Researcher: The most distinctive residue of this site is a loop glutamate, which the starting antibody approaches with aromatic, basic and hydroxyl side chains. The target is an ABM domain-containing protein from Eubacteriales.

Target sequence: MIIAITSFKTKPGQRSEFVELAQDCIKGTHAEKGNVMYEALLAPEDENTVFYIEQWENLETAVAHLQAPHYLAFSQKSVELRVGEPKVELFNAEKLTPEDFRKIFDNIPKTK

Starting Fv: VH: EVQLVESGGGVVQPGRSLRLSCAASGFEIFFWNMHWVRQAPGRGLEWVAVIPFLTDKKHYVDSVKGRFTISRDNSKNTLYLQMNSLRAEDTAVYFCASAWHGGYGKLSYWGQGTLVTVSS VL: DIQMTQSPSSLSASVGDRVTITCRASQSISNYLNWYQQKPGKAPNLLIFAASKLESGVPSRFSGSGSGTEFTLTISSLQPEDFAAYYCLQVGSNPYTFGQGTRLEIK

Co-folded model of the target and the binder:
């Protein structure tokens, strides 16, 4: 599966408007094939930062999102509200099972 | 943090070839439209080429069509310009620049430039 | 292809002056025009995008206006650091096209 973490810096006092602008994109994204999660998160210690946490079934669906009309509209309209350009990190990730955790914990050195 | 660093410039004779590289750090070029812009000594800026986000539909200024090829290697985070059949009028500082794929074509990040001199 | 005609080609002015630079497109480019400043030996810096929107960190004495085919960059009160070259760039269609540039020099 694909995990994406995207961060935006907003102009002072513009974070609420940025999140409002993002709502149509979020709703449209939830209807896309292969979307598992797509949420905007607010950084409480920095009033000018918004994160997106995304989960996609595969890279093909994650990339197809970047051509969706609701995404393109948001990307263009948000330019006026953001400082600089988004920072995007993508991860190819595998969700650990309870058995995976148990295997890891069994190999942790024991304290005296 | 964000950096674009051009390399591969030099002095060459007319008709020869050069390959310019632009190494990016602090961001992934995959998400960006990547451009070359040049400036002849004492002259204005001239846009040269773009390789867009998600497509290989490349565009060039007419004076370099058929001679120059823009390309990218996303795994190395590097943009290239292959310059064949160089002419004296190609003498310039070559800048790479990047624009976010949904950002009004604003060239937000620029390298320092690399000088290409084409002379006999 | 879209031609950009930028004027004047050079301009002498004093600190504190109001300066106006214009670009004309050979056909409508809506608001897809950006303005750049370039100091000698340096890469260009973005000032204005979408004809009138100020890039973050750019002083408010810079402003842009226009749409369609006629565009203006204005510096309301020149500062010593504003003596540089200025370029418009149309980004409405490929190939992108710079204006010829304006050298702004100290009087």
């Amino acid at each position: 599966m694909i995990i994406a973490i995207t961060s935006f810096k907003t102009k002072p006092g513009q974070r609420s408007e940025f999140v409002e602008l993002a709502q149509d994109c979020i709703k449209g994204t939830h209807a896309e094939k292969g979307n598992v999660m797509y949420e905007a998160l607010l950084a409480p210690e920095d009033e000018n930062t918004v994160f997106y946490i995304e989960q996609w079934e595969n890279l093909e669906t994650a990339v197809a999102h970047l051509q969706a009309p609701h995404y393109l509209a948001f990307s263009q309209k948000s330019v006026e509200l953001r400082v600089g350009e988004p920072k995007v990190e993508l991860f190819n990730a595998e969700k650990l099972t309870p058995e995976d955790f148990r295997k890891i914990f069994d190999n942790i050195p024991k304290t005296k | 943090e964000v950096q674009l660093v051009e390399s591969g410039g030099g002095v060459v004779q007319p008709g020869r070839s050069l390959r310019l590289s632009c190494a990016a750090s602090g961001f992934e070029i995959f998400f960006w439209n990547m451009h070359w812009v040049r400036q002849a000594p004492g002259r204005g800026l001239e846009w040269v080429a773009v390789i867009p986000f998600l497509t290989d539909k490349k565009h060039y200024v007419d004076s370099v069509k058929g001679r120059f090829t823009i390309s990218r290697d996303n795994s190395k985070n590097t943009l290239y310009l292959q310059m064949n059949s160089l002419r004296a009028e190609d003498t310039a500082v070559y800048f790479c620049a990047s624009a976010w794929h949904g950002g009004y074509g604003k060239l937000s990040y620029w390298g320092q430039g690399t000088l290409v001199t084409v002379s006999s | 292809d879209i031609q950009m005609t930028q004027s004047p080609s050079s301009l002498s002015a004093s600190v504190g002056d109001r300066v106006t630079i214009t670009c004309r497109a050979s056909q409508s480019i809506s608001n897809y025009l950006n303005w750049y400043q370039q100091k000698p030996g340096k890469a260009p810096n973005l000032l204005i995008f979408a004809a009138s929107k100020l890039e973050s960190g750019v002083p408010s004495r810079f402003s842009g206006s226009g749409s369609g085919t006629e565009f203006t960059l204005t510096i309301s009160s020149l500062q010593p650091e504003d003596f540089a070259a200025y370029y418009c760039l149309q980004v409405g269609s490929n190939p992108y096209t710079f204006g010829q540039g304006t050298r702004l020099e100290i009087k």

Modeller: That glutamate is E85. Numbering runs sequentially along each chain, with H: and L: marking the antibody's heavy and light chains and no prefix for the target. Every structure here, and every gain, loss or tie, is a computed estimate rather than a measurement.

Researcher: The starting design is the current lead. What does H:E28P+H:F31P do in CDR-H1?

Modeller: H:E28 has no steady contact, while H:F31 lies against L66, V88 and L90. The variant is a much poorer predicted binder, with no reliable pose. Proline probably cannot cover that hydrophobic patch, and either proline could distort the loop.

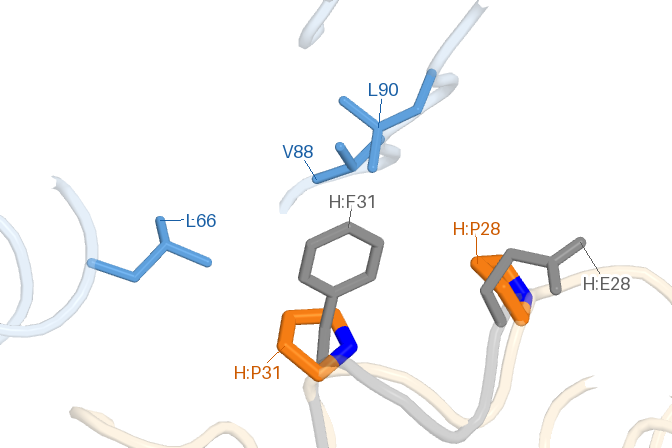
H:F31P+H:E28P laid onto the earlier pose near L66, V88 and L90, with old side chains gray, new ones orange and target residues blue. In every panel, a dashed line is a polar contact in that particular model; the text goes by what most predictions agree on, which may be fewer bonds.

Researcher: And H:G102D, in CDR-H3?

Modeller: The glycine only grazes S75, Q76 and V79. Predicted binding is improved, and this becomes the current lead. The aspartate rests against V79 and forms a salt bridge with R82. That pairing probably outweighs its closeness to the like-charged E85 and the loss of hydrogen bonds from H:W100 to S75 and L:Y32 to Q76.

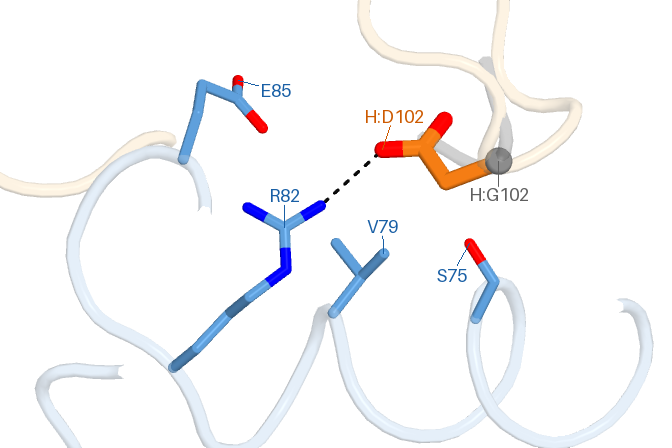
H:G102D with S75, V79, R82 and E85.

Researcher: What about H:W32H+L:K53R?

Modeller: H:W32 in CDR-H1 packs against E85, and L:K53 in CDR-L2 lies along E80 and forms a salt bridge with it. Predicted binding is sharply reduced, and no dependable pose emerges. Arginine keeps the charge, so the smaller, more polar histidine is a suspect, but the two effects cannot be separated.

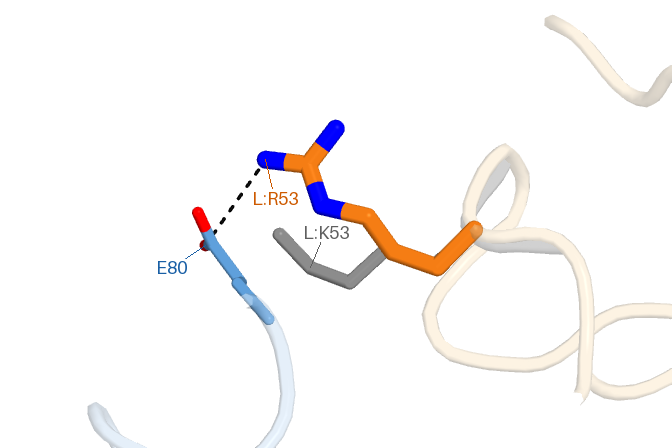
L:K53R beside E80.

Researcher: How does H:W32R+L:F49L fare?

Modeller: This replaces the same tryptophan at E85, along with a framework phenylalanine resting on V79. It is a far poorer predicted binder and cannot be placed with confidence. An arginine near a glutamate sounds attractive, but losing either aromatic ring may cost more than the charge offers.

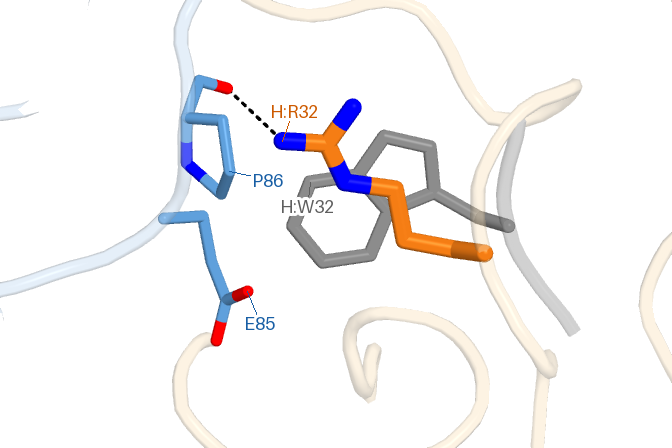
H:W32R with E85 and P86.

Researcher: And H:W32Y alone?

Modeller: The tryptophan's contact with E85 is again at stake. Predicted binding is essentially unchanged, so the current lead stays. Tyrosine also packs against E85, suggesting that another large ring can do the job. Elsewhere, H:F31 loses L90 and H:K106 loses its salt bridge to E85, while L:E55 is no longer near that like charge.

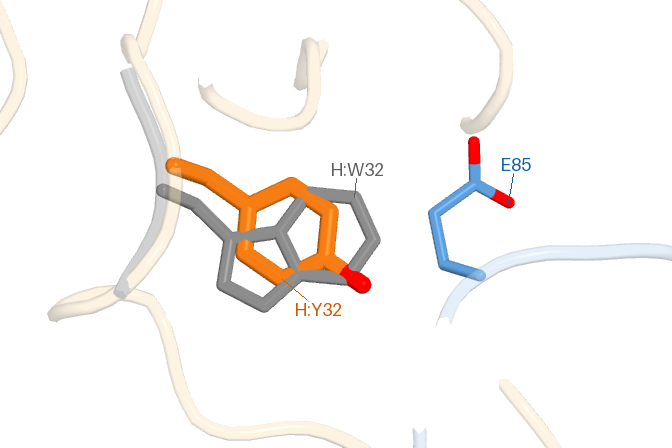
H:W32Y beside E85.

Researcher: What happens with H:W32Y+H:K106R+H:Y109L+L:Y96W?

Modeller: Besides the tryptophan on E85, this changes CDR-H3's H:K106, which pairs with E85 near the like-charged R82, and H:Y109, which brushes E85. L:Y96 in CDR-L3 has no lasting contact. The variant is a better predicted binder, and all four substitutions enter the current lead. H:Y32 packs against E85, and H:R106 keeps the lysine's charge relationships while also reaching V79. H:L109 and L:W96 make no steady contact. H:W100 regains its hydrogen bond to S75, and H:F30 slips off V63. The arginine's extra packing may help, but no variant isolates the source of the gain.

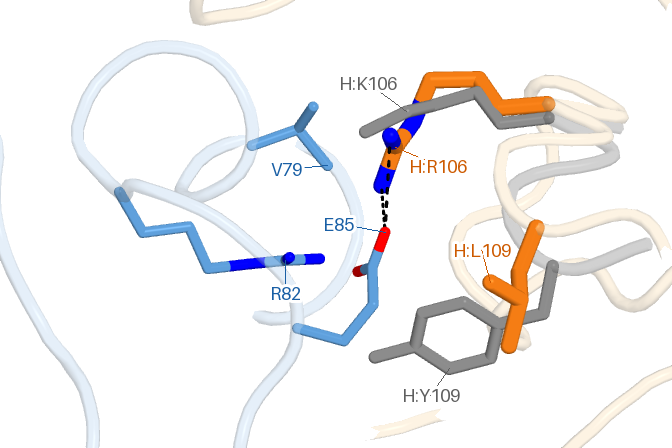
H:K106R+H:Y109L with V79, R82 and E85.

Researcher: What does H:H101Y+H:S108Y do to CDR-H3?

Modeller: H:H101 packs against Y71 and hydrogen-bonds to it, while its backbone bonds to S75. H:S108 hydrogen-bonds to E85. Predicted binding is greatly reduced, leaving no trustworthy pose. Both substitutions add bulk, and either could crowd out a closely fitted hydrogen bond.

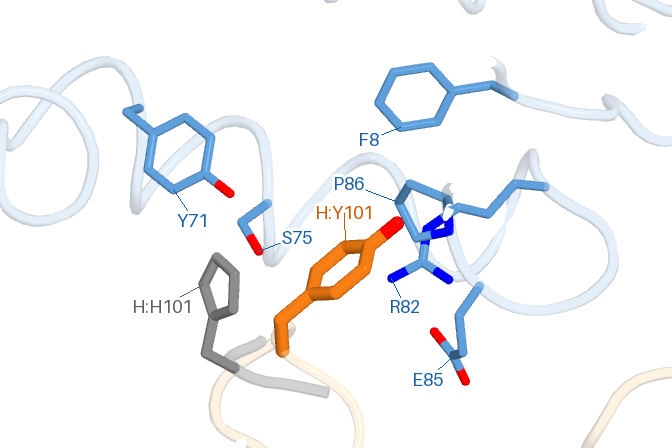
H:H101Y laid onto the earlier pose among F8, Y71, S75, R82, E85 and P86.

Researcher: And H:N33D+L:S56Y?

Modeller: H:N33 in CDR-H1 has no steady contact, and L:S56 in CDR-L2 only skims K11, R82 and V83. This pair is a better predicted binder and is carried into the current lead. The tyrosine lies against K11 and V83, while H:D33 makes no lasting contact. A ring covering surface that serine hardly reaches is the likelier explanation, though the aspartate could contribute indirectly.

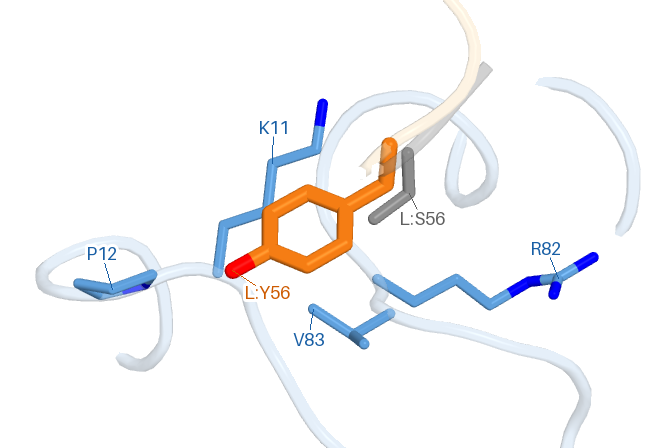
L:S56Y with K11, P12, R82 and V83.

Researcher: What comes of H:W100F+H:R106G?

Modeller: H:W100 in CDR-H3 hydrogen-bonds to S75 and packs against E85 and P86, while H:R106 touches V79 and pairs with E85. Predicted binding is heavily reduced, with no convincing pose. Phenylalanine lacks the indole's hydrogen-bond donor and glycine gives up the whole side chain, so either could be responsible.

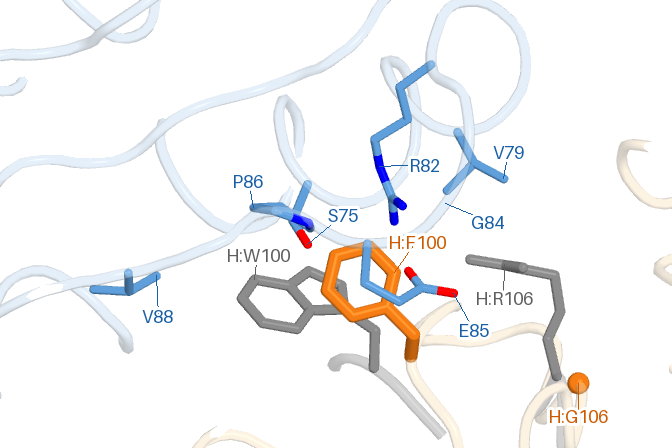
H:W100F+H:R106G laid onto the earlier pose near S75, V79, R82, G84, E85, P86 and V88.

Researcher: How about H:F30L+H:F31Y+H:L54N+H:S108K?

Modeller: In the current lead, H:F30 touches V63, H:F31 covers L66 and V88, and H:L54 in CDR-H2 meets L66 and Q67. H:S108 bonds to E85. The result is a much poorer predicted binder whose placement is uncertain. More polar groups may suit the hydrophobic patch badly, or lysine may not fit where serine does, but no single substitution can be blamed.

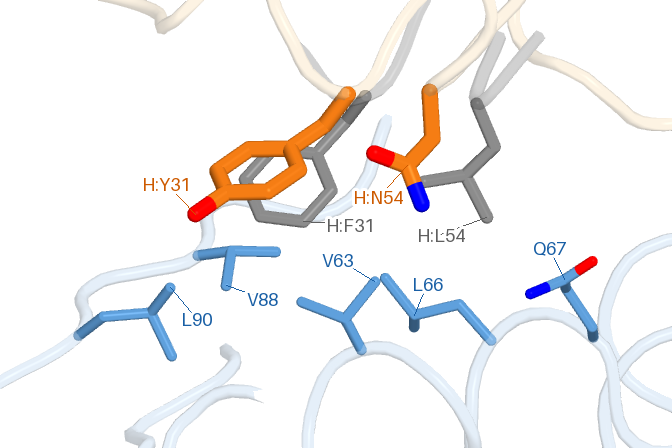
H:F31Y+H:L54N laid onto the earlier pose near V63, L66, Q67, V88 and L90.

Researcher: And H:W100D+L:Y56R?

Modeller: These replace the tryptophan on S75, E85 and P86 and the tyrosine on K11 and V83. Predicted binding is steeply reduced, and the model finds no reliable arrangement. Each substitution plausibly trades ring packing for repulsion, with aspartate near E85 and arginine near K11.

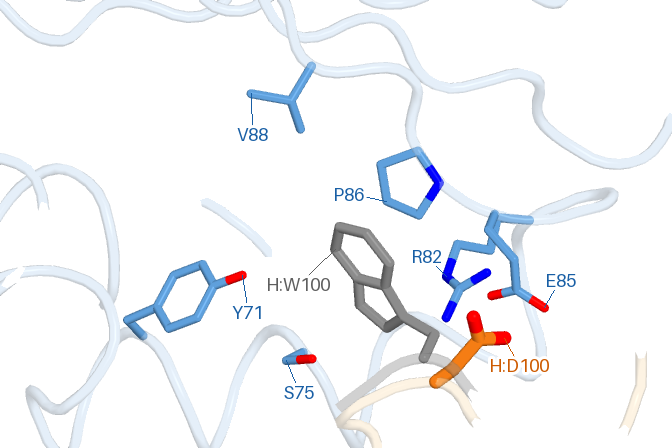
H:W100D laid onto the earlier pose among Y71, S75, R82, E85, P86 and V88.

Researcher: What about H:W100I by itself?

Modeller: Only the indole that bonds to S75 and covers E85 and P86 is replaced. This is a far poorer predicted binder, without a credible pose. Hydrophobic character alone seems insufficient, since isoleucine has neither the flat face nor the donor.

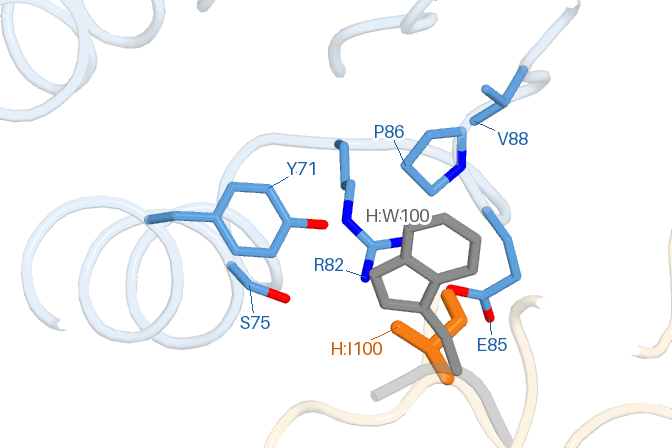
H:W100I laid onto the earlier pose among Y71, S75, R82, E85, P86 and V88.

Researcher: And H:W100H?

Modeller: The same contacts with S75, E85 and P86 are in play. Predicted binding is again greatly reduced, and no firm pose results. Histidine has a ring and can donate a hydrogen bond, so the position probably needs tryptophan's size and reach as well.

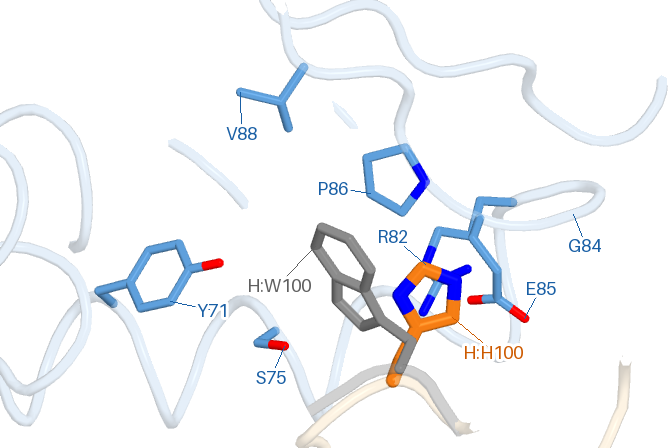
H:W100H laid onto the earlier pose among Y71, S75, R82, G84, E85, P86 and V88.

Researcher: What does L:Y56W do?

Modeller: The tyrosine rests on K11 and V83. Predicted binding is about the same, and the current lead keeps tyrosine. Tryptophan holds both contacts and adds P12, so the extra surface appears to bring little once a ring is present.

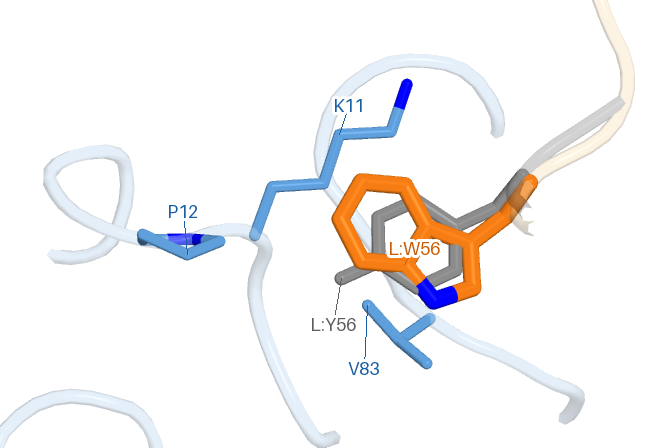
L:Y56W with K11, P12 and V83.

Researcher: And H:R106N?

Modeller: The arginine packs against V79 and pairs with E85, close to R82. Predicted binding is strongly reduced. A pose remains, but asparagine makes no steady contact. H:H101 also loses its backbone bond to S75, although H:L54 gains V63 and H:D102 is no longer near E85. A short, neutral side chain probably cannot replace the arginine's reach and charge.

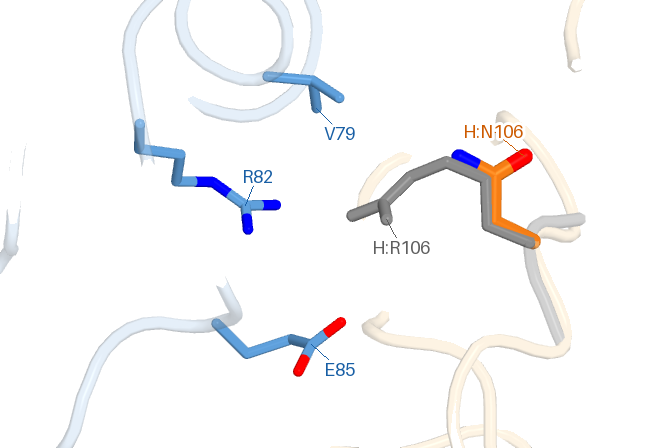
H:R106N with V79, R82 and E85.

Researcher: How does H:L54I+L:F49Y compare?

Modeller: H:L54 touches L66 and Q67, and L:F49 sits on V79. The variant is neither a better nor a poorer predicted binder to any clear degree, and the current lead stays. Both new residues keep those contacts, probably because their size and character are similar.

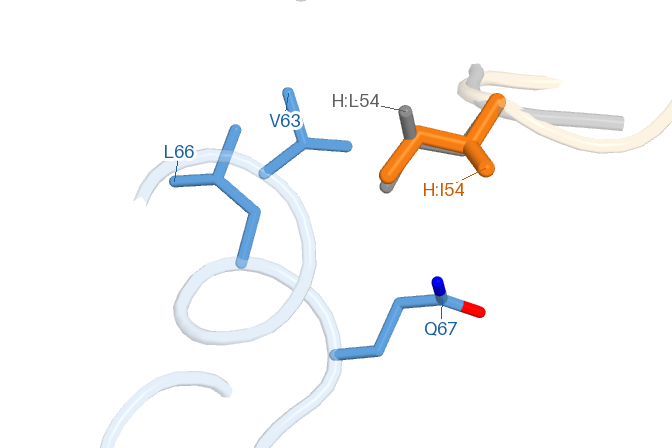
H:L54I with V63, L66 and Q67.

Researcher: Which design is best overall?

Modeller: The one carrying H:W32Y+H:N33D+H:G102D+H:K106R+H:Y109L+L:S56Y+L:Y96W. It is a far better predicted binder than the start, although its modelled interface is only moderately certain.

Final Fv: VH: EVQLVESGGGVVQPGRSLRLSCAASGFEIFFYDMHWVRQAPGRGLEWVAVIPFLTDKKHYVDSVKGRFTISRDNSKNTLYLQMNSLRAEDTAVYFCASAWHDGYGRLSLWGQGTLVTVSS VL: DIQMTQSPSSLSASVGDRVTITCRASQSISNYLNWYQQKPGKAPNLLIFAASKLEYGVPSRFSGSGSGTEFTLTISSLQPEDFAAYYCLQVGSNPWTFGQGTRLEIK

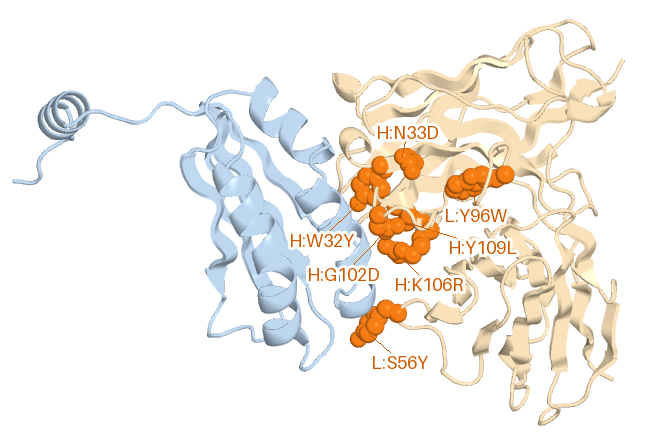
The whole final complex, with the target pale blue, the binder pale orange and side chains that differ from the start as orange spheres.

Researcher: So what does this target want from a binder?

Modeller: The predictions favor a CDR-H3 that combines packing with matched charges. That means tryptophan at H:100 for S75, E85 and P86, aspartate at H:102 for R82, and a long basic residue at H:106 for E85. H:H101 and H:S108 supply hydrogen bonds to Y71 and E85, and H:Y104 covers Q76 and V79.

Around that core, they favor tyrosine or tryptophan at H:32 against E85 and at L:56 against K11 and V83. The best design also keeps hydrophobic side chains at H:30, H:31, H:53 and H:54 over V63, L66 and V88, a ring at L:49 on V79, and L:K53 paired with E80.

The clearest things to avoid are smaller residues at H:100 and a short, neutral one at H:106. With less certainty, because the substitutions come in groups, the predictions also disfavor prolines in CDR-H1, added bulk at H:101 and H:108, and polar or charged replacements for the residues that pack against the target.